Client: The target is an AsnC family transcriptional regulator from Rhodobacterales: MSTCLFIQIRCKPGTTYKVAEDIARREIHSEMYSTSGDYDLLMKLYVPSDEDVGKYVNDNLLVVKGIERSLTTMTYKVF

The starting antibody Fv, numbered sequentially along each chain, is: VH: EVQLVESGGGLVQPGGSLRLSCAASGYRLETHSNNWVRQAPGKGLEWVGRIHLILGRIQYSGKFKGRFTISADTSKNTAYLQMNSLRAEDTAVYYCARNNTDPDSGGLVWGQGTLVTVSS VL: DIQMTQSPSSLSASVGDRVTITCRSSQSLNNPYGFTFLEWYQQKPGKAPKLLIYKVSNLQSGVPSRFSGSGSGTDFTLTISSLQPEDFATYYCFQYNSDSYTFGQGTKVEIK

Co-folded model of the target and the binder:
């Protein structure tokens, strides 16, 4: 029914809180965390299994203002 | 264009049951929160509950726990409100409403409502 | 559930008056991420509610600048700086910072 993804998000300087706020209001994520390192946010989300993952992420997440880049990690099997 | 159309309202006896439908178009129902909100004649707005299918979230106002059940059918892109053990105080216009995901806006995207009248 | 209490329940005012409506929550409206999703709606008889203010103080597109919102924590305010004939309506605050959402009981603004 759905595909689980993990996405790391790099935000433009000074925009991380605003990006997180917009993601939270949209209910895009099931879990979301601020992180250190090259990325600012790590999130878990679900995509309808009959959707193109790339298109879904572009249309629903990457339209959020302040996102500089993202890294999507596909999942296959839950242990 | 996002549209929400409620149906299934009408007259029902106390103790009876009724199922309301919210037909959604312009978006995939399972990817958003879909809310039920009611308003009794001359009274204020009251949130009933919501469903977000893909996140597995179903939540109710504590006032309606046990009598009302929210569900959805992705094949029909439709949400439902099952109301049981109805009472006169449940007489209201029932709205379906989706959480707005526009980054430069907030609030809910509302349907036009359907009237439920509970009287003996 | 978070309780939302508006004051006053009703008021009478004249065109041109400054109107202030308050909304108090039973607990702080900061969600776990520190955001505050508090909104103000206007409703006229027989119509669905119309959004005026979102995220405490942001004016919705198409809403006149005489409307403003402020507040934090548990205390929030809607202000109409110069009341117009079309502003006679009922106003609701709305929160969605937790699993359960809540409307205030409403404030009816009537012509004096």
């Amino acid at each position: 029914m759905s595909t689980c993804l993990f996405i790391q998000i790099r935000c433009k300087p000074g925009t991380t809180y605003k990006v997180a706020e917009d993601i939270a209001r949209r209910e895009i994520h099931s879990e979301m965390y601020s992180t250190s390192g090259d990325y600012d946010l790590l999130m878990k989300l679900y995509v309808p299994s009959d959707e193109d993952v790339g298109k879904y992420v572009n249309d629903n997440l990457l339209v959020v203002k302040g996102i500089e880049r993202s890294l999507t990690t596909m999942t296959y099997k839950v242990f | 264009e996002v549209q929400l159309v409620e149906s299934g309202g009408g007259l029902v006896q106390p103790g009876g049951s009724l199922r309301l439908s919210c037909a959604a178009s312009g978006y995939r129902l399972e990817t958003h929160s879909n809310n039920w909100v009611r308003q009794a004649p001359g009274k204020g707005l009251e949130w009933v509950g919501r469903i977000h299918l893909i996140l597995g979230r179903i939540q109710y106002s504590g006032k309606f726990k046990g009598r009302f059940t929210i569900s959805a059918d992705t094949s029909k892109n439709t949400a439902y409100l099952q109301m049981n053990s109805l009472r006169a105080e449940d007489t209201a216009v029932y709205y379906c409403a989706r959480n707005n995901t526009d980054p430069d806006s907030g609030g809910l995207v509302w349907g036009q409502g359907t009237l439920v009248t509970v009287s003996s | 559930d978070i309780q939302m209490t508006q004051s006053p329940s009703s008021l009478s005012a004249s065109v041109g008056d400054r109107v202030t409506i308050t909304c108090r929550s039973s607990q702080s409206l900061n969600n776990p991420y520190g955001f505050t999703f508090l909104e103000w709606y206007q409703q006229k008889p027989g119509k669905a509610p119309k959004l005026l203010i979102y995220k405490v103080s942001n004016l919705q597109s198409g809403v006149p600048s005489r409307f403003s919102g402020s507040g934090s924590g548990t205390d929030f305010t809607l202000t109409i700086s110069s009341l117009q004939p079309e502003d006679f309506a009922t106003y609701y605050c709305f929160q969605y910072n937790s699993d359960s959402y809540t409307f205030g009981q409403g404030t009816k603004v009537e012509i004096k």

Consultant: All structures and binding effects here are modelled estimates, untested by experiment.

Client: With H: and L: marking the binder's heavy and light chains, does H:Arg28→Tyr + L:Gly34→Asp weaken or strengthen binding?

Consultant: It weakens predicted binding greatly. In CDR-H1, H:Arg28 rests against the target's Pro48 and forms salt bridges with its Asp50 and Glu51; L:Gly34, in CDR-L1, has no stable contact. Tyrosine cannot supply that positive charge, but the mutant cannot be placed reliably, so the cause is uncertain.

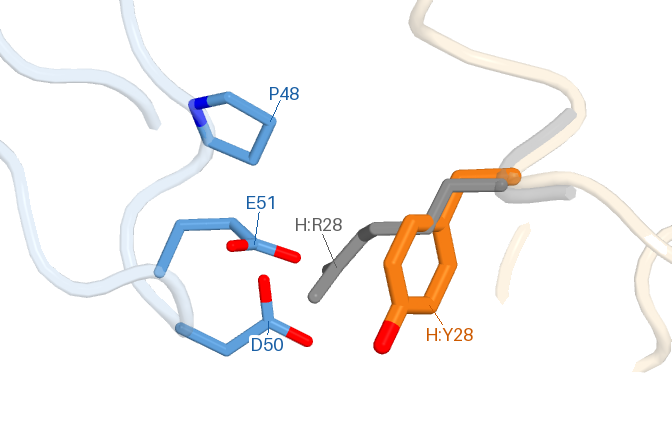
H:Arg28→Tyr near target Pro48, Asp50 and Glu51, with the old side chain gray, the new orange and the target blue. The close-ups each come from a single predicted structure, whose polar contacts are dashed; some don't hold up in repeat predictions, and the text doesn't count them.

Client: Is H:Ile54→Val + H:Arg57→Met a gain or a loss, in your view?

Consultant: Seemingly a loss, as modelled. Both sit in CDR-H2. The shorter valine keeps target Tyr46 and Pro48 but no longer reaches Ser2 or Val47, and neutral methionine gives up a salt bridge to target Glu27. Either could matter.

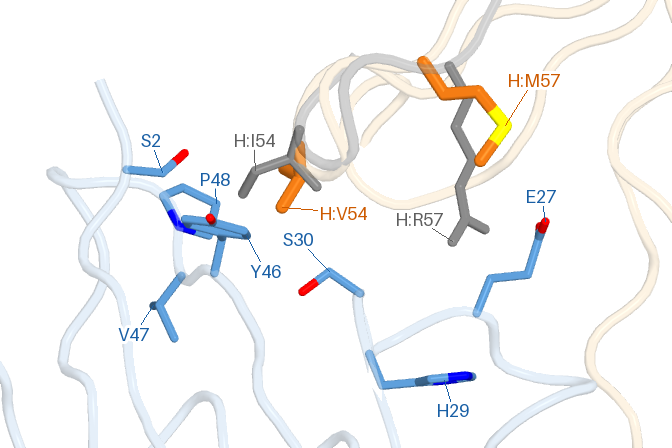
H:Ile54→Val + H:Arg57→Met near target Ser2, Glu27, Tyr46, Val47 and Pro48.

Client: What happens to binding with H:Pro103→Trp + L:Tyr96→Glu?

Consultant: It is predicted to fall sharply. H:Pro103 in CDR-H3 only brushes target Asp22, Arg25 and Arg26, and L:Tyr96 in CDR-L3 grazes that same Arg25. No dependable complex emerges, and such light contacts don't explain the drop.

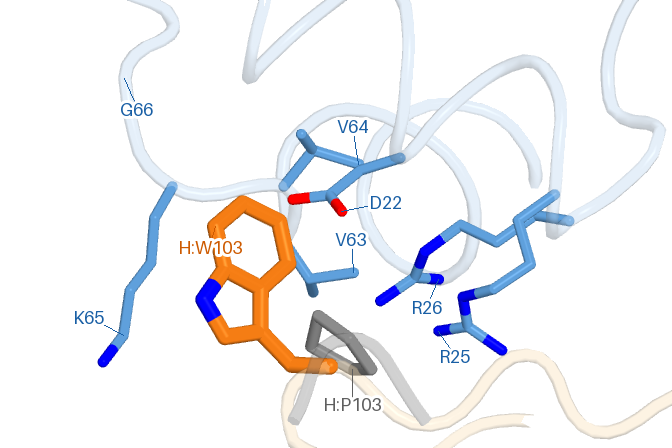
H:Pro103→Trp laid onto the parent's pose, near target Asp22, Arg25, Arg26 and Val63.

Client: Claim: H:Gly106→Leu + L:Phe37→Gln binds about as well as the parent, our best design so far. True or false?

Consultant: False; it is predicted to bind worse. L:Phe37 lies against target Glu21 and Arg25, while H:Gly106 hardly reaches the latter. Losing the ring or crowding CDR-H3 might hurt, but the mutant's placement is uncertain.

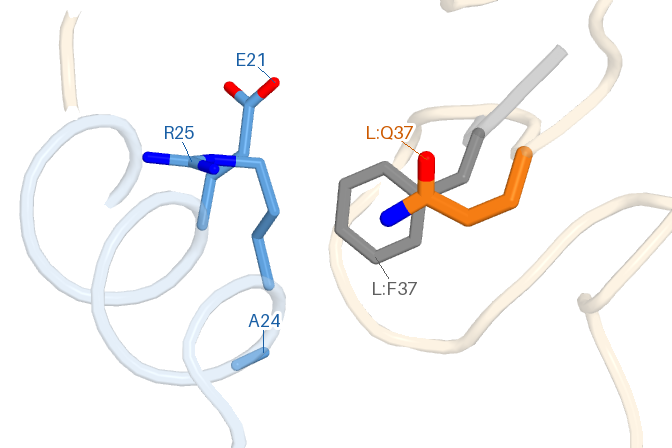
L:Phe37→Gln near target Glu21, Ala24 and Arg25.

Client: Suppose H:Ser33→Gly + L:Tyr33→Leu were present. Would this be a poorer binder?

Consultant: Yes, a poorer one in the model. Glycine lacks the hydroxyl that hydrogen-bonds to target Glu27, a plausible cost. Leucine, like tyrosine, only skims the surface around target Met32. H:Arg28 also comes off target Pro48.

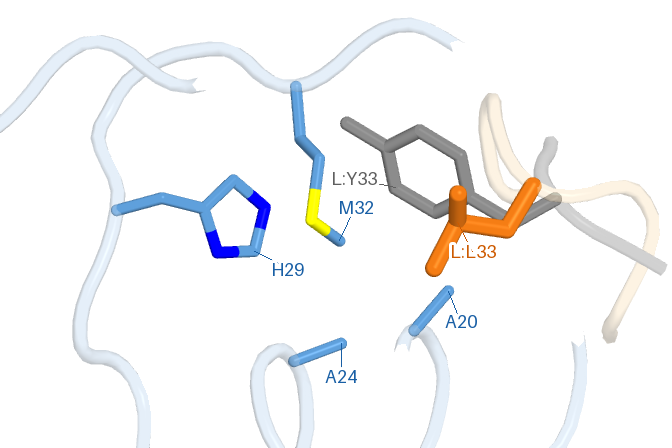
L:Tyr33→Leu near target Ala20, Ala24, His29 and Met32.

Client: Does H:Leu55→Phe + H:Ser105→Arg weaken or strengthen binding?

Consultant: It weakens predicted binding. Phenylalanine trades leucine's contacts with target Glu27, His29 and Ser30 for Ile28, Leu45 and Asn60. Arginine loses serine's backbone hydrogen bond to target Arg25. Although CDR-H2 gains contacts, H:Arg28 leaves target Pro48 and loses its bridge to Asp50, suggesting a costly rearrangement.

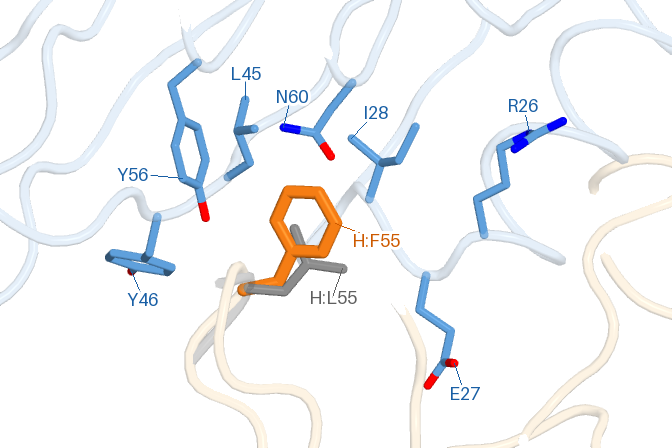
H:Leu55→Phe near target Ile28, Leu45 and Asn60, with the parent laid onto the mutant's pose.

Client: Would you call L:Tyr33→Phe + L:Asn97→Ser a gain or a loss?

Consultant: Seemingly a gain, as computed, and it becomes the parent. Phenylalanine, lacking tyrosine's hydroxyl, still grazes target Tyr17, and neither residue at L:97 holds a contact. L:Phe37 now also meets target Ala24, so the benefit may be indirect.

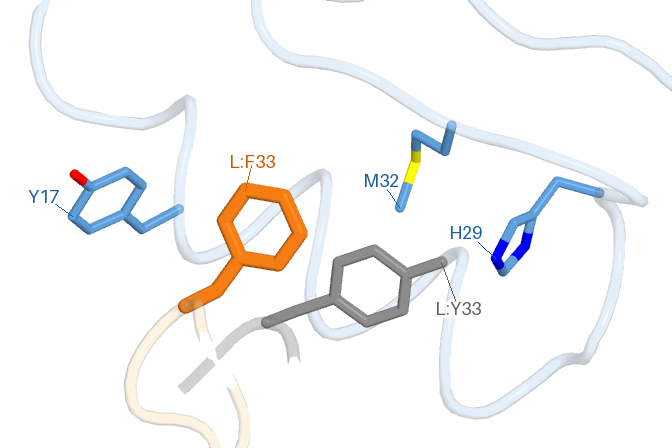
L:Tyr33→Phe near target Tyr17, His29 and Met32.

Client: What happens to binding with H:Ser105→Gly + L:Tyr101→Lys?

Consultant: It is expected to go up, and both swaps carry forward. In CDR-L3, lysine turns a marginal contact with target Glu27 into a salt bridge, while glycine keeps the backbone bond to target Arg25. CDR-H1 gains hydrogen bonds to target Tyr56 and Asn60 but releases Glu51. The new charge pair plausibly helps, though neither swap is tested alone.

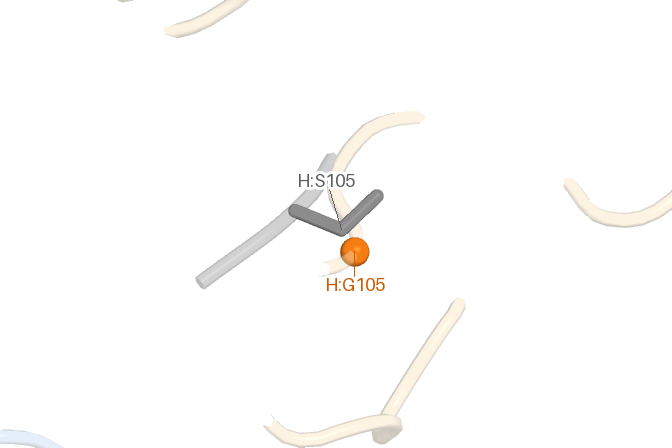
H:Ser105→Gly, with the parent laid onto the mutant's pose and no target residue close enough to draw.

Client: Claim: H:Arg28→Tyr + L:Phe35→Ile and this parent bind about equally. True or false?

Consultant: False; the mutant is predicted to bind far worse, with no trustworthy pose. The swaps remove the charge paired with target Asp50 and the ring covering Ala20, Glu21 and Ala24 on a target helix. Both mutants with H:Tyr28 fare very badly, which casts suspicion on it without isolating it.

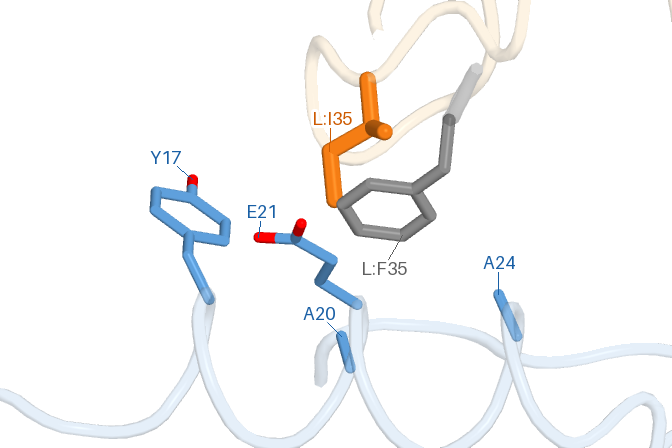
L:Phe35→Ile near target Tyr17, Ala20, Glu21 and Ala24.

Client: Suppose we had H:Asn99→Asp + H:Pro103→Gly. Would binding be poorer?

Consultant: Yes, by prediction. H:Asn99 hydrogen-bonds to target Arg25's backbone and touches Glu27; aspartate puts a negative charge beside that glutamate, probably repelling it. Glycine gains backbone bonds to target Arg25 and Arg26 but gives up proline's contact with Val63.

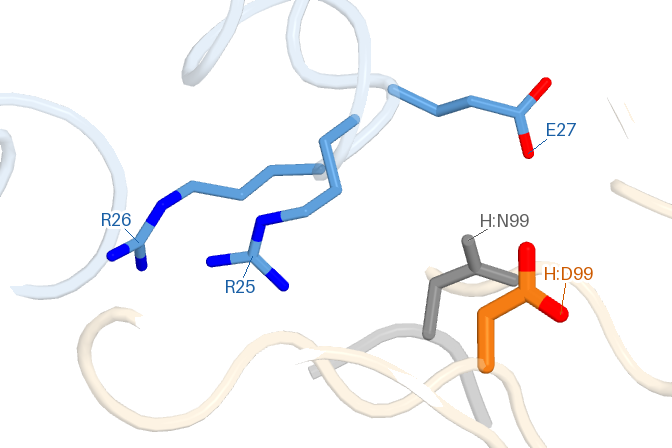
H:Asn99→Asp near target Arg25, Arg26 and Glu27.

Client: Does H:Ser33→Thr + L:Lys101→Asn weaken or strengthen binding?

Consultant: It weakens modelled binding. Threonine still hydrogen-bonds to target Glu27, whereas asparagine loses the salt bridge to it, the likelier cost. CDR-H1's bonds to target Tyr56 and Asn60 also disappear.

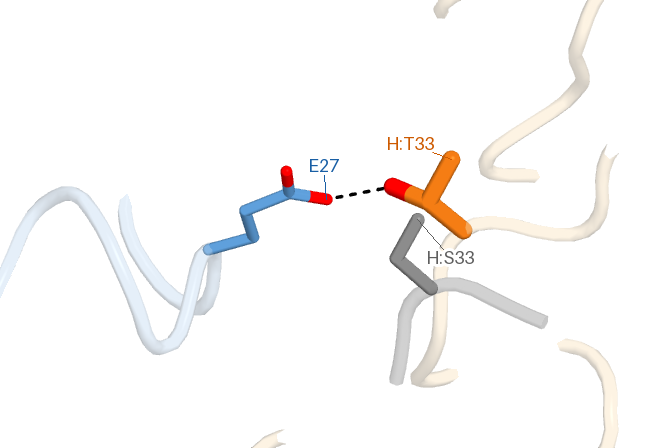
H:Ser33→Thr beside target Glu27.

Client: Is H:Arg28→Lys + H:Gly105→Leu a gain or a loss?

Consultant: Seemingly a loss, as predicted. Leucine preserves the backbone bond to target Arg25. Lysine, though positive, holds neither target Asp50 nor Pro48, suggesting that arginine's reach and flat guanidinium group matter too.

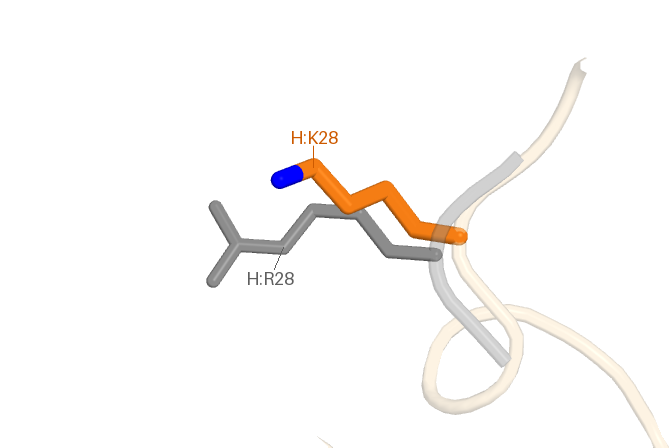
H:Arg28→Lys, with the parent laid onto the mutant's pose and no target residue close enough to draw.

Client: What happens to binding with H:His52→Lys + H:Pro103→Ser?

Consultant: It is predicted to drop steeply. Lysine touches target Glu27 but loses histidine's hydrogen bond to its backbone. Serine loses proline's contact with target Val63 and may loosen the loop, while H:Arg28 and H:Thr31 slip off target Pro48. Extra positive charge near Glu27 apparently guarantees nothing.

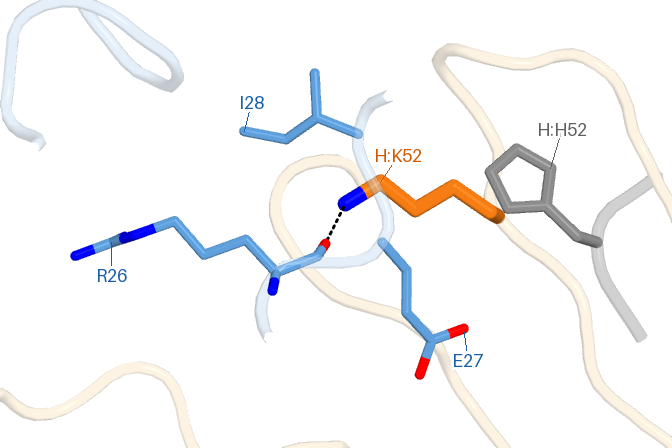
H:His52→Lys near target Arg26, Glu27 and Ile28.

Client: Claim: H:Arg28→Val + L:Tyr54→Arg binds about as well as the parent. True or false?

Consultant: False; its computed binding is worse, and the binder shifts. Valine loses target Pro48 and Asp50. The framework residue L:Tyr54 leans on target Arg25, whereas arginine makes no lasting contact, perhaps because like charges repel.

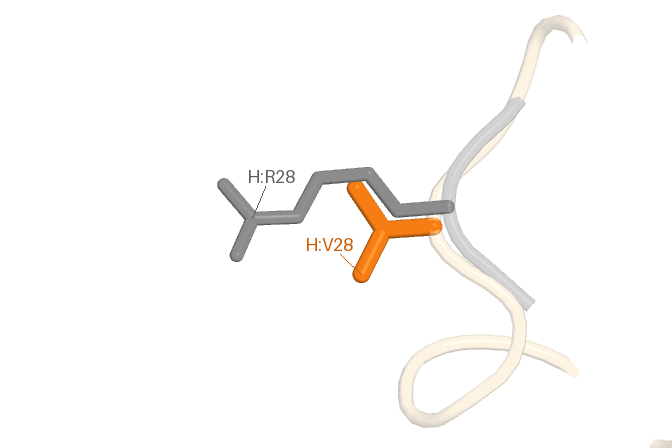
H:Arg28→Val, with the parent laid onto the mutant's pose and no target residue close enough to draw.

Client: Suppose H:Ser33→Thr + H:Asn100→Ser were present. Would this be a poorer binder?

Consultant: No, a better one by prediction, and both swaps stay. Threonine bonds to target Glu27's backbone as H:His52 lets go of it, and H:Asn99 gains a hydrogen bond to that glutamate. H:Ser100, like the asparagine, only brushes target Arg26, while L:Gly34's backbone gains a bond to target Tyr17. The rearranged network may explain the gain, but neither swap earns sole credit.

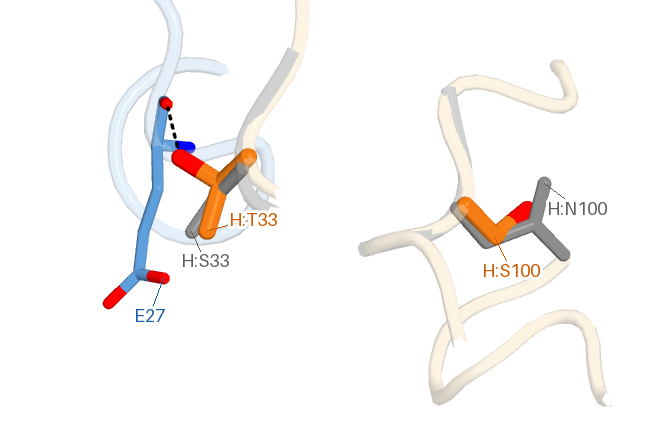
H:Ser33→Thr + H:Asn100→Ser with target Glu27.

Client: Which design is best overall?

Consultant: That mutant, with a confidently modelled interface and far better predicted binding than the start. It carries H:Ser33→Thr + H:Asn100→Ser + H:Ser105→Gly + L:Tyr33→Phe + L:Asn97→Ser + L:Tyr101→Lys: VH: EVQLVESGGGLVQPGGSLRLSCAASGYRLETHTNNWVRQAPGKGLEWVGRIHLILGRIQYSGKFKGRFTISADTSKNTAYLQMNSLRAEDTAVYYCARNSTDPDGGGLVWGQGTLVTVSS VL: DIQMTQSPSSLSASVGDRVTITCRSSQSLNNPFGFTFLEWYQQKPGKAPKLLIYKVSNLQSGVPSRFSGSGSGTDFTLTISSLQPEDFATYYCFQYSSDSKTFGQGTKVEIK

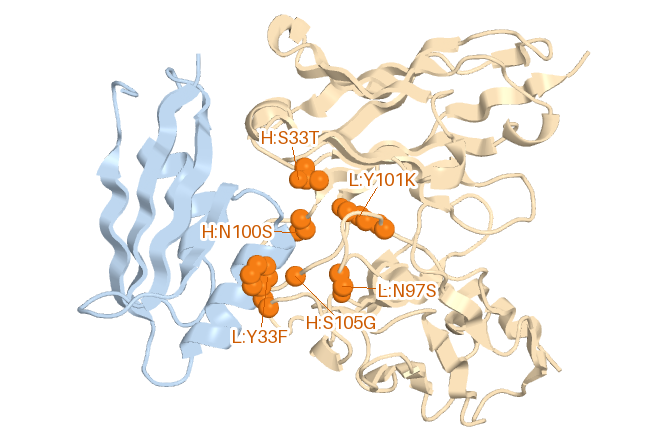
The whole final complex, with the target pale blue, the binder pale orange and side chains changed from the start as orange spheres.

Client: What does this target want from a binder?

Consultant: The predictions favor surrounding target Glu27 with positive charges from H:Arg50 and L:Lys101 and neutral hydrogen-bonding side chains at H:33 and H:99. They favor arginine at H:28 for target Pro48 and Asp50, and aliphatic H:Ile54 and H:Leu55 against the strand around target Tyr46. Aromatic L:Phe35, L:Phe37, L:Tyr54 and L:Tyr96 cover the target helix from Tyr17 to Arg25, while CDR-H3 offers its backbone to target Arg25 and Arg26.

They disfavor an acid beside Glu27, lysine at H:52, and replacing H:Arg28, H:Pro103 or those aromatic rings. Since the swaps all come in pairs, each single-position preference remains an inference.